Our target is a salivary secreted peptide from Schizophora flies, possibly just one domain of it. The site combines a glycine-rich loop with neighbouring strands bearing charged, polar and aromatic side chains.

Here is the target: MYLCSVVLLLLSTTYSINGLSGSGGEGNDYTYGSKATTDTLIARETITKSKMMLQTVTKTYTLTQAGTAKTITYIQITDLKRMRGASAEITSGGVGSTTVTIKFTSARGAGIKSQVEIWGST

We started from this nanobody: QLQLVESGGGLVQAGGSMRLSCAASGFTFISSMGWHRQAPGKQRELVAKIAGGVIVEDDSVKGRFTISRDNTKNTVYLQMNSLKVEDTAVYYCAARVFSGGRPYRYWGQGTQVTVSS

Computed backbone of the complex, before any changes:
């Protein structure tokens, strides 16, 4: 019983360790590819979703380009929350494609507020 | 061998200024660098960061704190002006690396900033 209480206390504190980072209560920043000086901005969007008590929430962003689509060279995903930010993953497309789909997943009981910035070339 | 070394903390009067520095060594690429702070009895919270040219600041420090990064030295700075007693905390340098499809985060040891009235 006492050992279980100590473990619960350790699990209930905000814990930050060096190395591999997950989605457990701290957001992440993601960089794909590289931006050349001749690249142009394709999109800069803020992705938001309100929290739900005791739950994760998700939101999907899909790039839509009008006219002649540019090839994506650089994607920056930046967590804008002070704490308990969302994780993100590319589920299709990305650097080398003309589109990208990004799925955001919040921390439990938290929302999503992240910026997507996409650059590309012709 | 990956290290973040903070410097510049200490004691300062309210209304004063202070500059924090954090040098990163052993990293080949860093997605973002920034500062978090933890006051007694509170959770560690973001103060400011730079990620791919994007600056994110907590509302409580906007207009008073300025973050900057020297990519040639892999060093981030926090210029703190118009300091308030409420800014008293341990300030931690943080670096985020996205490598091999995986996110990584590294912390410095922290530096105490104490603002006296």
């Amino acid at each position: 019983m006492y050992l279980c209480s100590v473990v619960l206390l350790l699990l209930s504190t905000t814990y930050s360790i060096n190395g591999l980072s997950g989605s457990g209560g701290e957001g992440n920043d993601y960089t794909y590819g590289s931006k050349a000086t001749t690249d142009t901005l394709i999109a800069r969007e803020t992705i938001t979703k309100s929290k739900m008590m005791l739950q994760t929430v998700t939101k999907t962003y899909t790039l839509t380009q009008a006219g002649t689509a540019k090839t994506i060279t650089y994607i920056q995903i930046t967590d804008l929350k002070r704490m308990r930010g969302a994780s993100a993953e590319i589920t299709s497309g990305g650097v080398g494609s003309t589109t990208v789909t990004i799925k955001f997943t919040s921390a439990r009981g938290a929302g999503i507020k992240s910026q997507v910035e996409i650059w590309g070339s012709t | 061998q990956l290290q973040l070394v903070e410097s510049g903390g200490g004691l300062v009067q309210a209304g004063g200024s202070m500059r924090l520095s954090c040098a990163a060594s052993g990293f080949t690429f860093i997605s973002s660098m920034g500062w978090h702070r933890q006051a007694p009895g509170k959770q560690r919270e973001l103060v400011a960061k730079i990620a791919g040219g994007v600056i994110v600041e907590d509302d409580s420090v906007k207009g008073r704190f300025t973050i900057s990064r020297d990519n040639t030295k892999n060093t981030v700075y926090l210029q703190m002006n118009s300091l308030k007693v409420e800014d008293t905390a341990v300030y931690y340098c943080a670096a985020r690396v996205f490598s091999g499809g995986r996110p990584y985060r590294y912390w410095g040891q922290g530096t105490q900033v104490t603002v006296s009235s």

Numbering runs sequentially along each chain, not by an antibody scheme. Every structure and effect on binding I describe was computed, not measured.

## Trial 1: Phe98, Tyr104, Arg105

Introduced into this binder, Phe98 to Met, Tyr104 to Arg and Arg105 to Ile were a predicted improvement for binding. In CDR3, Met98 kept the target's Tyr30 and Tyr32 and added Thr31. Arg104 only grazed the target loop, while Ile105 gave up a salt bridge to its Glu26 and lay against Gly25 and Gly27. All three substitutions were carried forward, their separate contributions unresolved.

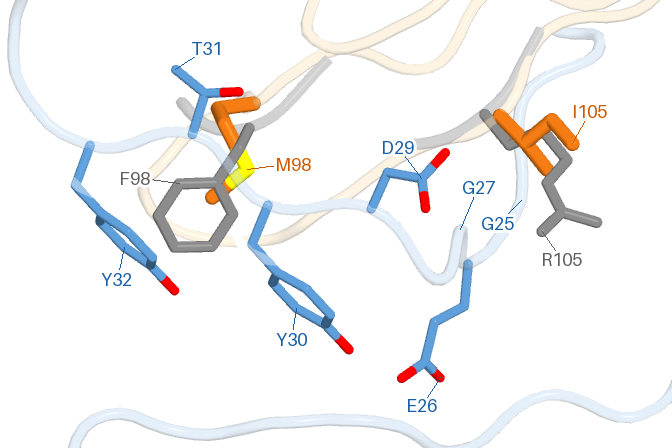
Arg105 to Ile and Phe98 to Met near target Gly25 and Tyr30, with old side chains gray, new ones orange and target residues blue. The close-ups each come from a single predicted structure, whose polar contacts are dashed; the discussion ignores those that don't recur across predictions.

## Trial 2: Gly53

In our computational screen, Gly53 to Val was predicted to weaken binding. This CDR2 glycine had no steady contact, and valine merely brushed the target's Glu117 as the pose shifted. Perhaps the loop needed glycine's backbone freedom.

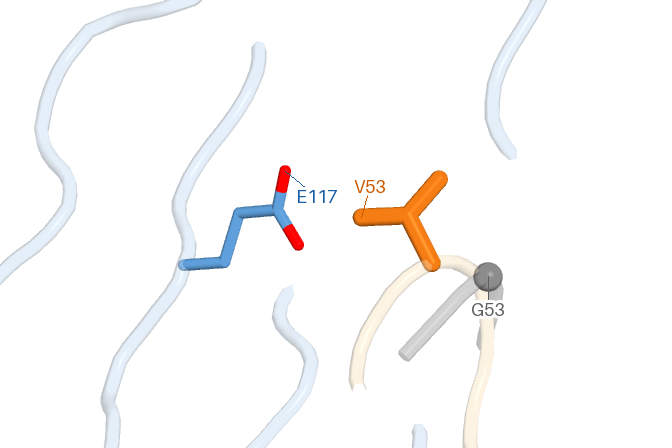
Gly53 to Val beside target Glu117.

## Trial 3: Phe29

Per the model, Phe29 to Arg probably lowered affinity sharply. The CDR1 ring had rested on the target's Thr31, and with arginine the binder could not be placed reliably. A flexible, charged group may have been a poor replacement for that flat surface.

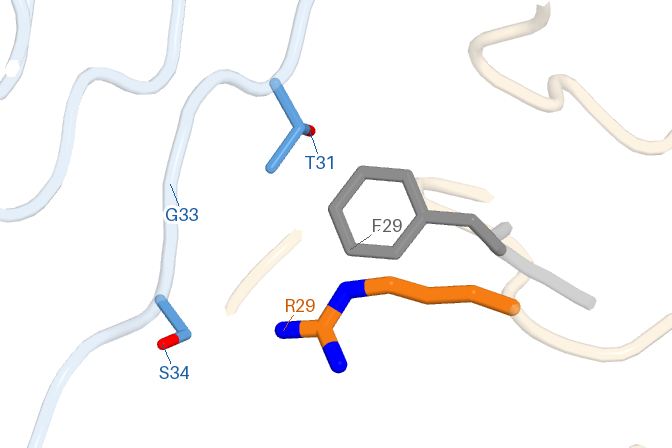
Phe29 to Arg on the earlier pose, near target Thr31.

## Trial 4: Ser31, Ser32, Pro103

Relative to the running best, Ser31 to Phe, Ser32 to Phe and Pro103 to Asn made a far poorer predicted binder. The rings still touched the target but could not supply the serines' hydrogen bonds to its Thr31 and Asp29. Asn103 also lost a backbone bond to target Gly27, so I can't blame any one substitution.

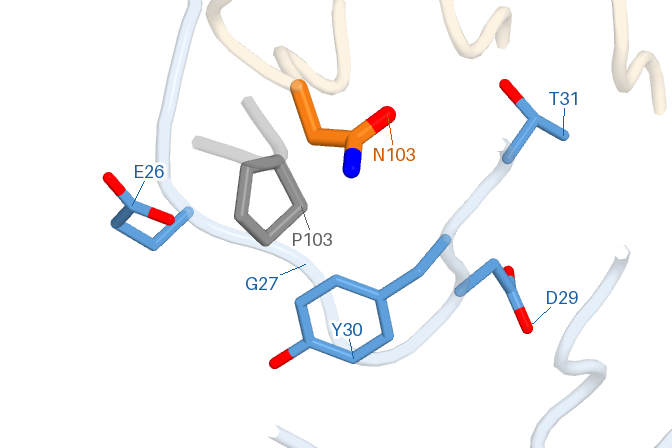
Pro103 to Asn near target Gly27, Asp29 and Tyr30.

## Trial 5: Ser31

The Ser31 to Ala mutant was expected to bind more avidly than the running best. Alanine surrendered a hydrogen bond to the target's Thr31, but nestled against Asp29, Tyr30 and Thr31, and its backbone bonded to target Gln76. I infer that the smaller side chain let CDR1 sit closer. This became the running best.

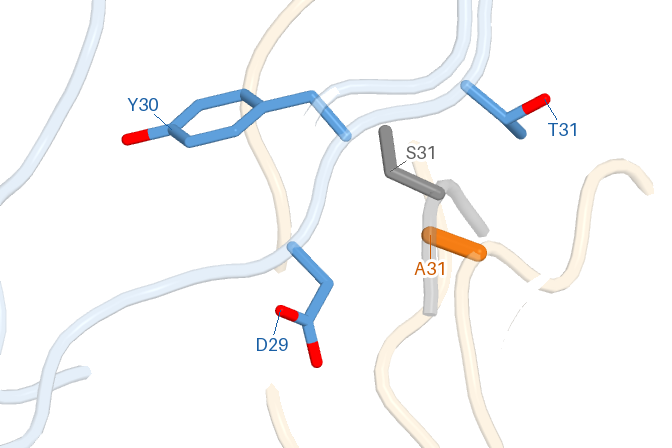
Ser31 to Ala beside target Asp29, Tyr30 and Thr31.

## Trial 6: Lys49

I'd call Lys49 to Thr a heavy loser for predicted binding. Lysine had formed a salt bridge with the target's Asp29 and a hydrogen bond to its Asp79 backbone. Threonine has neither the charge nor the reach, which may explain why no dependable pose emerged.

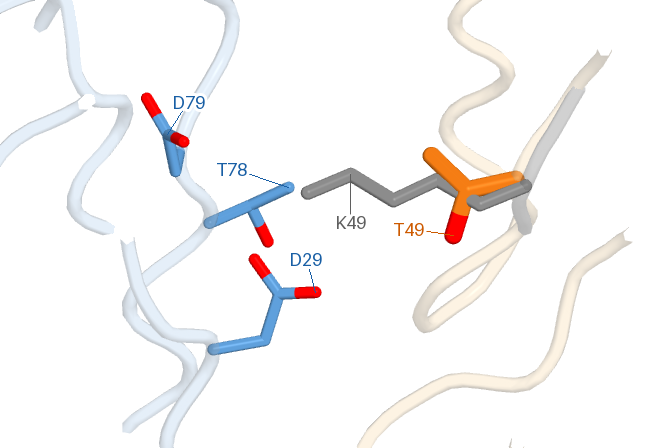
Lys49 to Thr on the earlier pose, near target Asp29 and Asp79.

## Trial 7: Lys49, Arg96, Ile105

Introduced together, Lys49 to Phe, Arg96 to Ser and Ile105 to Val were a major predicted setback. Both positive side chains beside the target's Asp29 were gone, and the model found no convincing complex. That fitted the previous trial, though it isolated nothing.

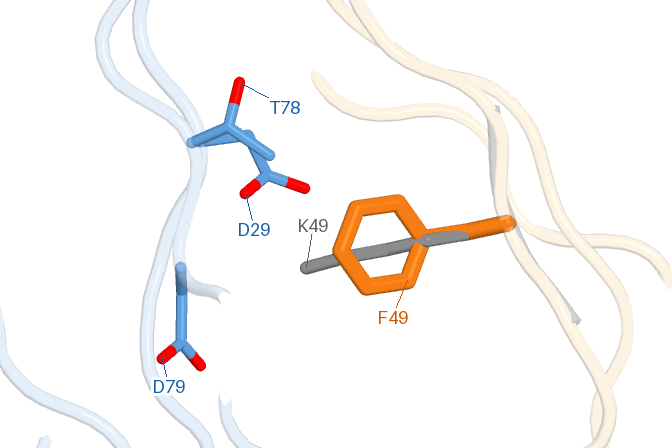
Lys49 to Phe on the earlier pose, near target Asp29 and Asp79.

## Trial 8: Asp58

In our screen, Asp58 to Leu was predicted to leave binding about unchanged. A salt bridge with the target's Arg82 gave way to a glancing contact, so this charge pair apparently contributed little. The running best kept its aspartate.

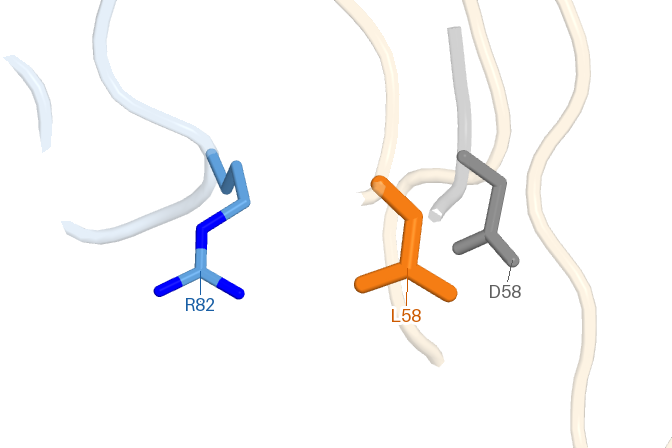
Asp58 to Leu beside target Arg82.

## Trial 9: Ser32, Pro103

Per the model, Ser32 to Lys with Pro103 to Asn probably cut affinity greatly. Serine had hydrogen-bonded to the target's Asp29, and proline had leaned on its Asn28 and Tyr30. The variant had no trustworthy pose. Lysine may have been too long despite its complementary charge, or asparagine may have been responsible.

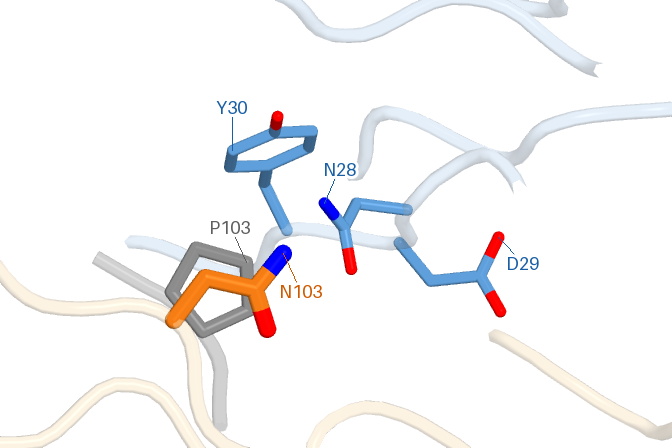
Pro103 to Asn on the earlier pose, near target Asn28 and Tyr30.

## Trial 10: Met98

Relative to the running best, Met98 to Phe made a much poorer binder in the model. The restored ring held the target's Tyr30 and Tyr32 but missed Thr31, and the binder's Ala31 lost its bond to target Gln76. Flexible methionine presumably fitted this strand better than a rigid ring.

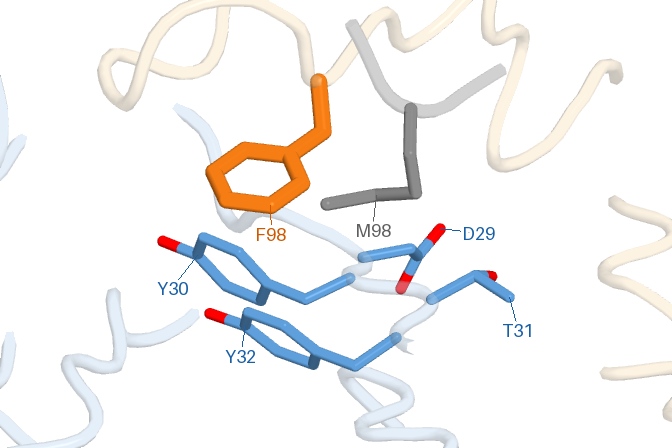
Met98 to Phe beside target Tyr30, Thr31 and Tyr32.

## Trial 11: Met98

The Met98 to Gly mutant was expected to bind far less avidly. Without a side chain, the position lost both target tyrosines and only skimmed Thr31 between them. This surface seemed to need covering, so removing bulk was no answer either.

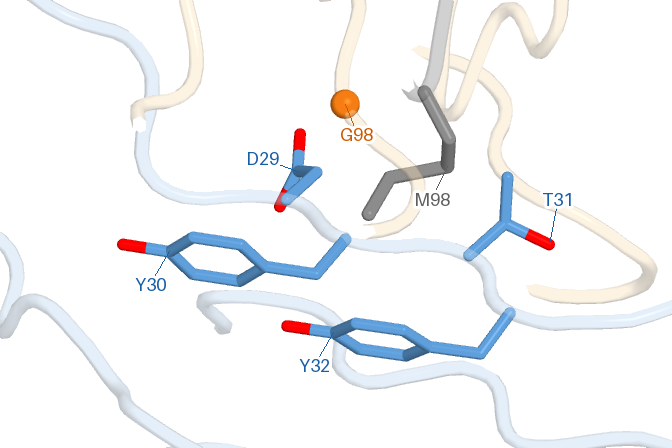
Met98 to Gly beside target Tyr30, Thr31 and Tyr32.

## Trial 12: Ala51, Arg96, Ile105

I'd call Ala51 to Tyr, Arg96 to His and Ile105 to Val a big loser for modelled binding. The nanobody docked differently. Position 51 left the target's Thr78, position 96 left its Asn28 and Asp29, and Val105 landed on its Thr78, Leu80 and Gln115. Those new contacts evidently did not compensate.

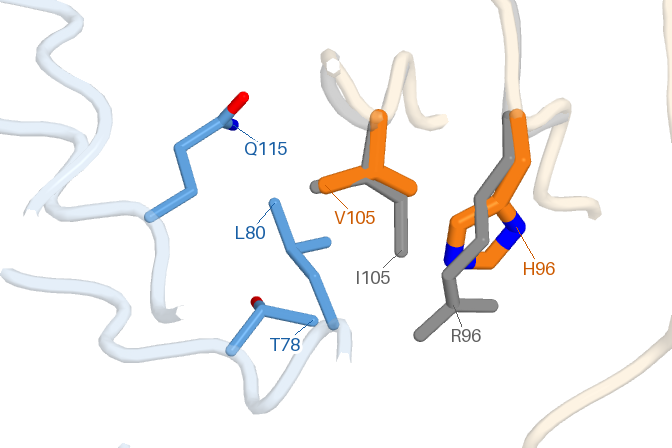
Ile105 to Val and Arg96 to His on the new pose, near target Thr78, Leu80 and Gln115.

## Trial 13: Ala31, Val54, Pro103

Introduced into this binder, Ala31 to Gln, Val54 to Tyr and Pro103 to Ser were a severe predicted setback. No reliable pose remained to inspect. Alanine had fitted against the target's Asp29 through Thr31, and valine against its Thr78, so the larger replacements may have crowded the interface.

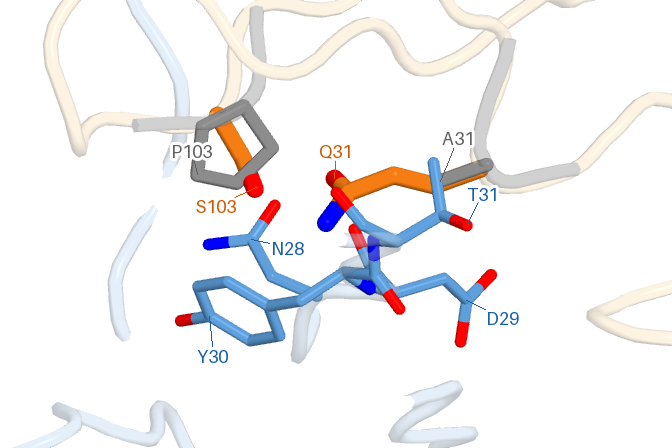
Ala31 to Gln and Pro103 to Ser on the earlier pose, near target Asn28 through Thr31.

## Trial 14: Val54, Arg96, Ile105

In our screen, Val54 to Tyr, Arg96 to Lys and Ile105 to Tyr were predicted to weaken binding greatly. Arginine had contacted the target's Gly27, Asn28 and Asp29, and the variant's placement was uncertain. Keeping the charge did not suffice here, though either tyrosine could have done the damage.

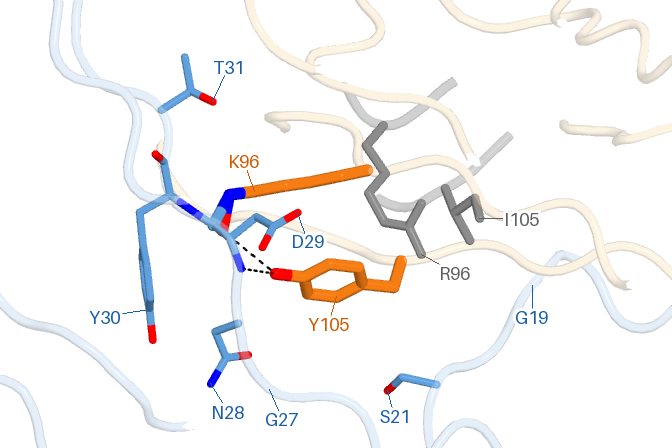
Ile105 to Tyr and Arg96 to Lys, with target Gly19, Gly27 and Asp29.

## Trial 15: Ala31, Ser32, Ala51

Per the model, Ala31 to Phe, Ser32 to Gln and Ala51 to His probably lowered affinity steeply. Gln32 kept the hydrogen bond to target Asp29, and His51 made new ones to target Thr31 and Gln76. But Phe31 lost alanine's close fit, and the binder's Met98 slipped off target Tyr30. I suspect the added bulk displaced better contacts.

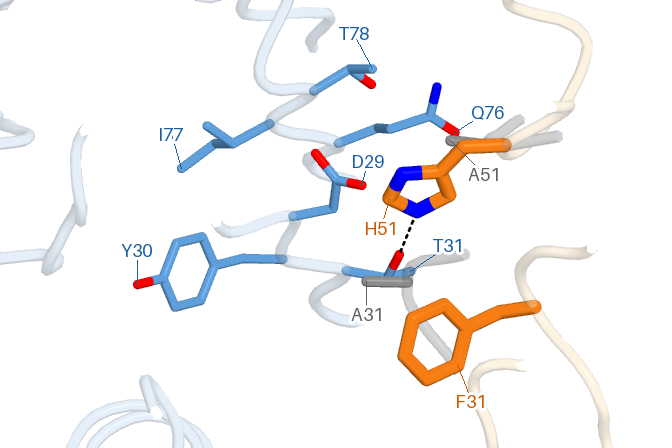
Ala51 to His and Ala31 to Phe near target Asp29, Thr31 and Gln76.

## Trial 16: Ile105, Tyr106

Relative to the running best, Ile105 to Lys and Tyr106 to Trp made a roughly equivalent predicted binder. Both positions had been largely idle. Now lysine formed a salt bridge with the target's Glu26, and tryptophan covered its Asn18 and Gly19. The contacts don't explain the lack of gain, and neither substitution was kept.

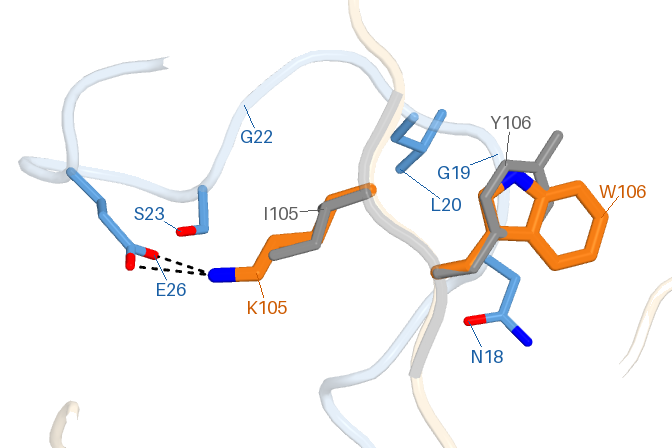
Ile105 to Lys and Tyr106 to Trp near target Asn18, Gly19 and Glu26.

## Trial 17: Val54, Pro103

The mutant with Val54 to Ser and Pro103 to Ser was expected to bind more avidly. Ser54 let go of the target's Thr78, while Ser103 hydrogen-bonded to the target backbone at Gly27 and Asp29. Unlike proline, serine can donate hydrogen bonds, which may have suited this stretch. The binder's Glu45 also gained a salt bridge to target Arg82. Both substitutions were carried forward, and neither can take sole credit.

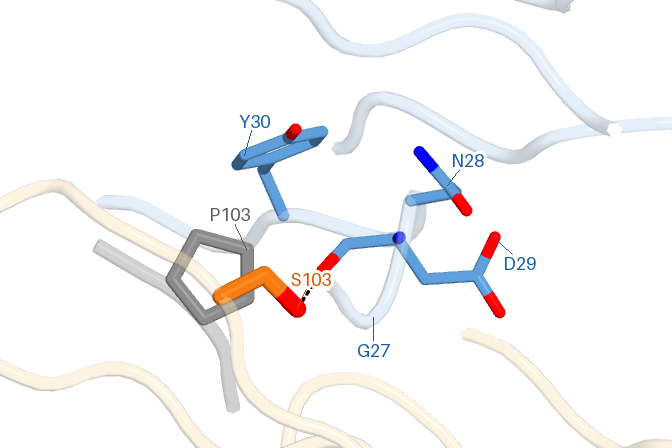
Pro103 to Ser on the new pose, beside target Gly27 through Tyr30.

## Trial 18: Ala31, Met98, Ile105

I'd call Ala31 to Ser, Met98 to Phe and Ile105 to Arg a heavy loser for computed binding. These reversions preserved many contacts, but position 31 lost the target's Tyr30 and Gln76, and the binder's Gly101 lost its bond to target Tyr32. Such modest changes only partly explained the drop, though it agreed with the single substitutions at 31 and 98.

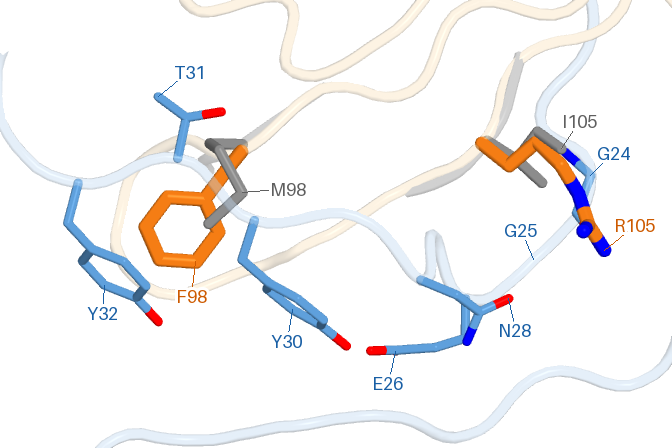
Ile105 to Arg and Met98 to Phe on the new pose, near target Gly24, Gly25, Tyr30 and Tyr32.

## What this target wants

The best design came from trial 17. It carried Ala31, Ser54, Met98, Ser103, Arg104 and Ile105, and was predicted to bind far better than the start, with a confidently modelled interface.

Here is its sequence: QLQLVESGGGLVQAGGSMRLSCAASGFTFIASMGWHRQAPGKQRELVAKIAGGSIVEDDSVKGRFTISRDNTKNTVYLQMNSLKVEDTAVYYCAARVMSGGRSRIYWGQGTQVTVSS

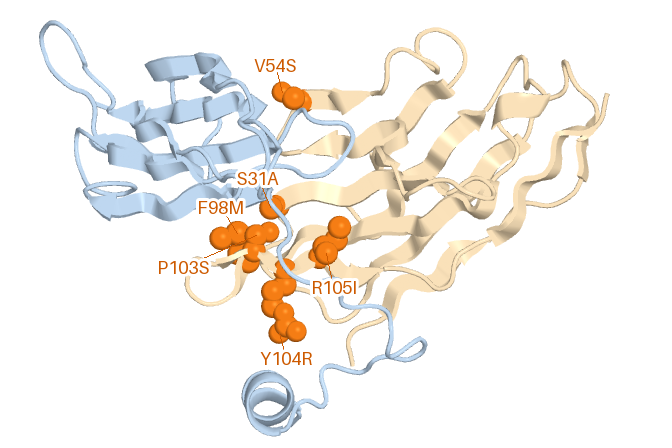
The whole final complex, with the target pale blue, the binder pale orange and side chains changed from the start as orange spheres.

The predictions favor a binder centred on the target strand from Asp29 to Tyr32. Single substitutions made the clearest case for the binder's long, positive Lys49, small Ala31 and flexible, hydrophobic Met98. They also favored keeping Phe29 and Gly53, each tested against only one alternative.

The binder's Ser32 and Arg96 completed the polar grip on target Asp29, and small, polar serines at 54 and 103 helped as a pair, though none of these was tested alone. Salt bridges from binder positions 58 and 105 seemed to matter little.

What the predictions advise against is removing the charge at 49, putting phenylalanine or glycine at 98 and, more tentatively, adding bulk at 31, 32, 51 or 54.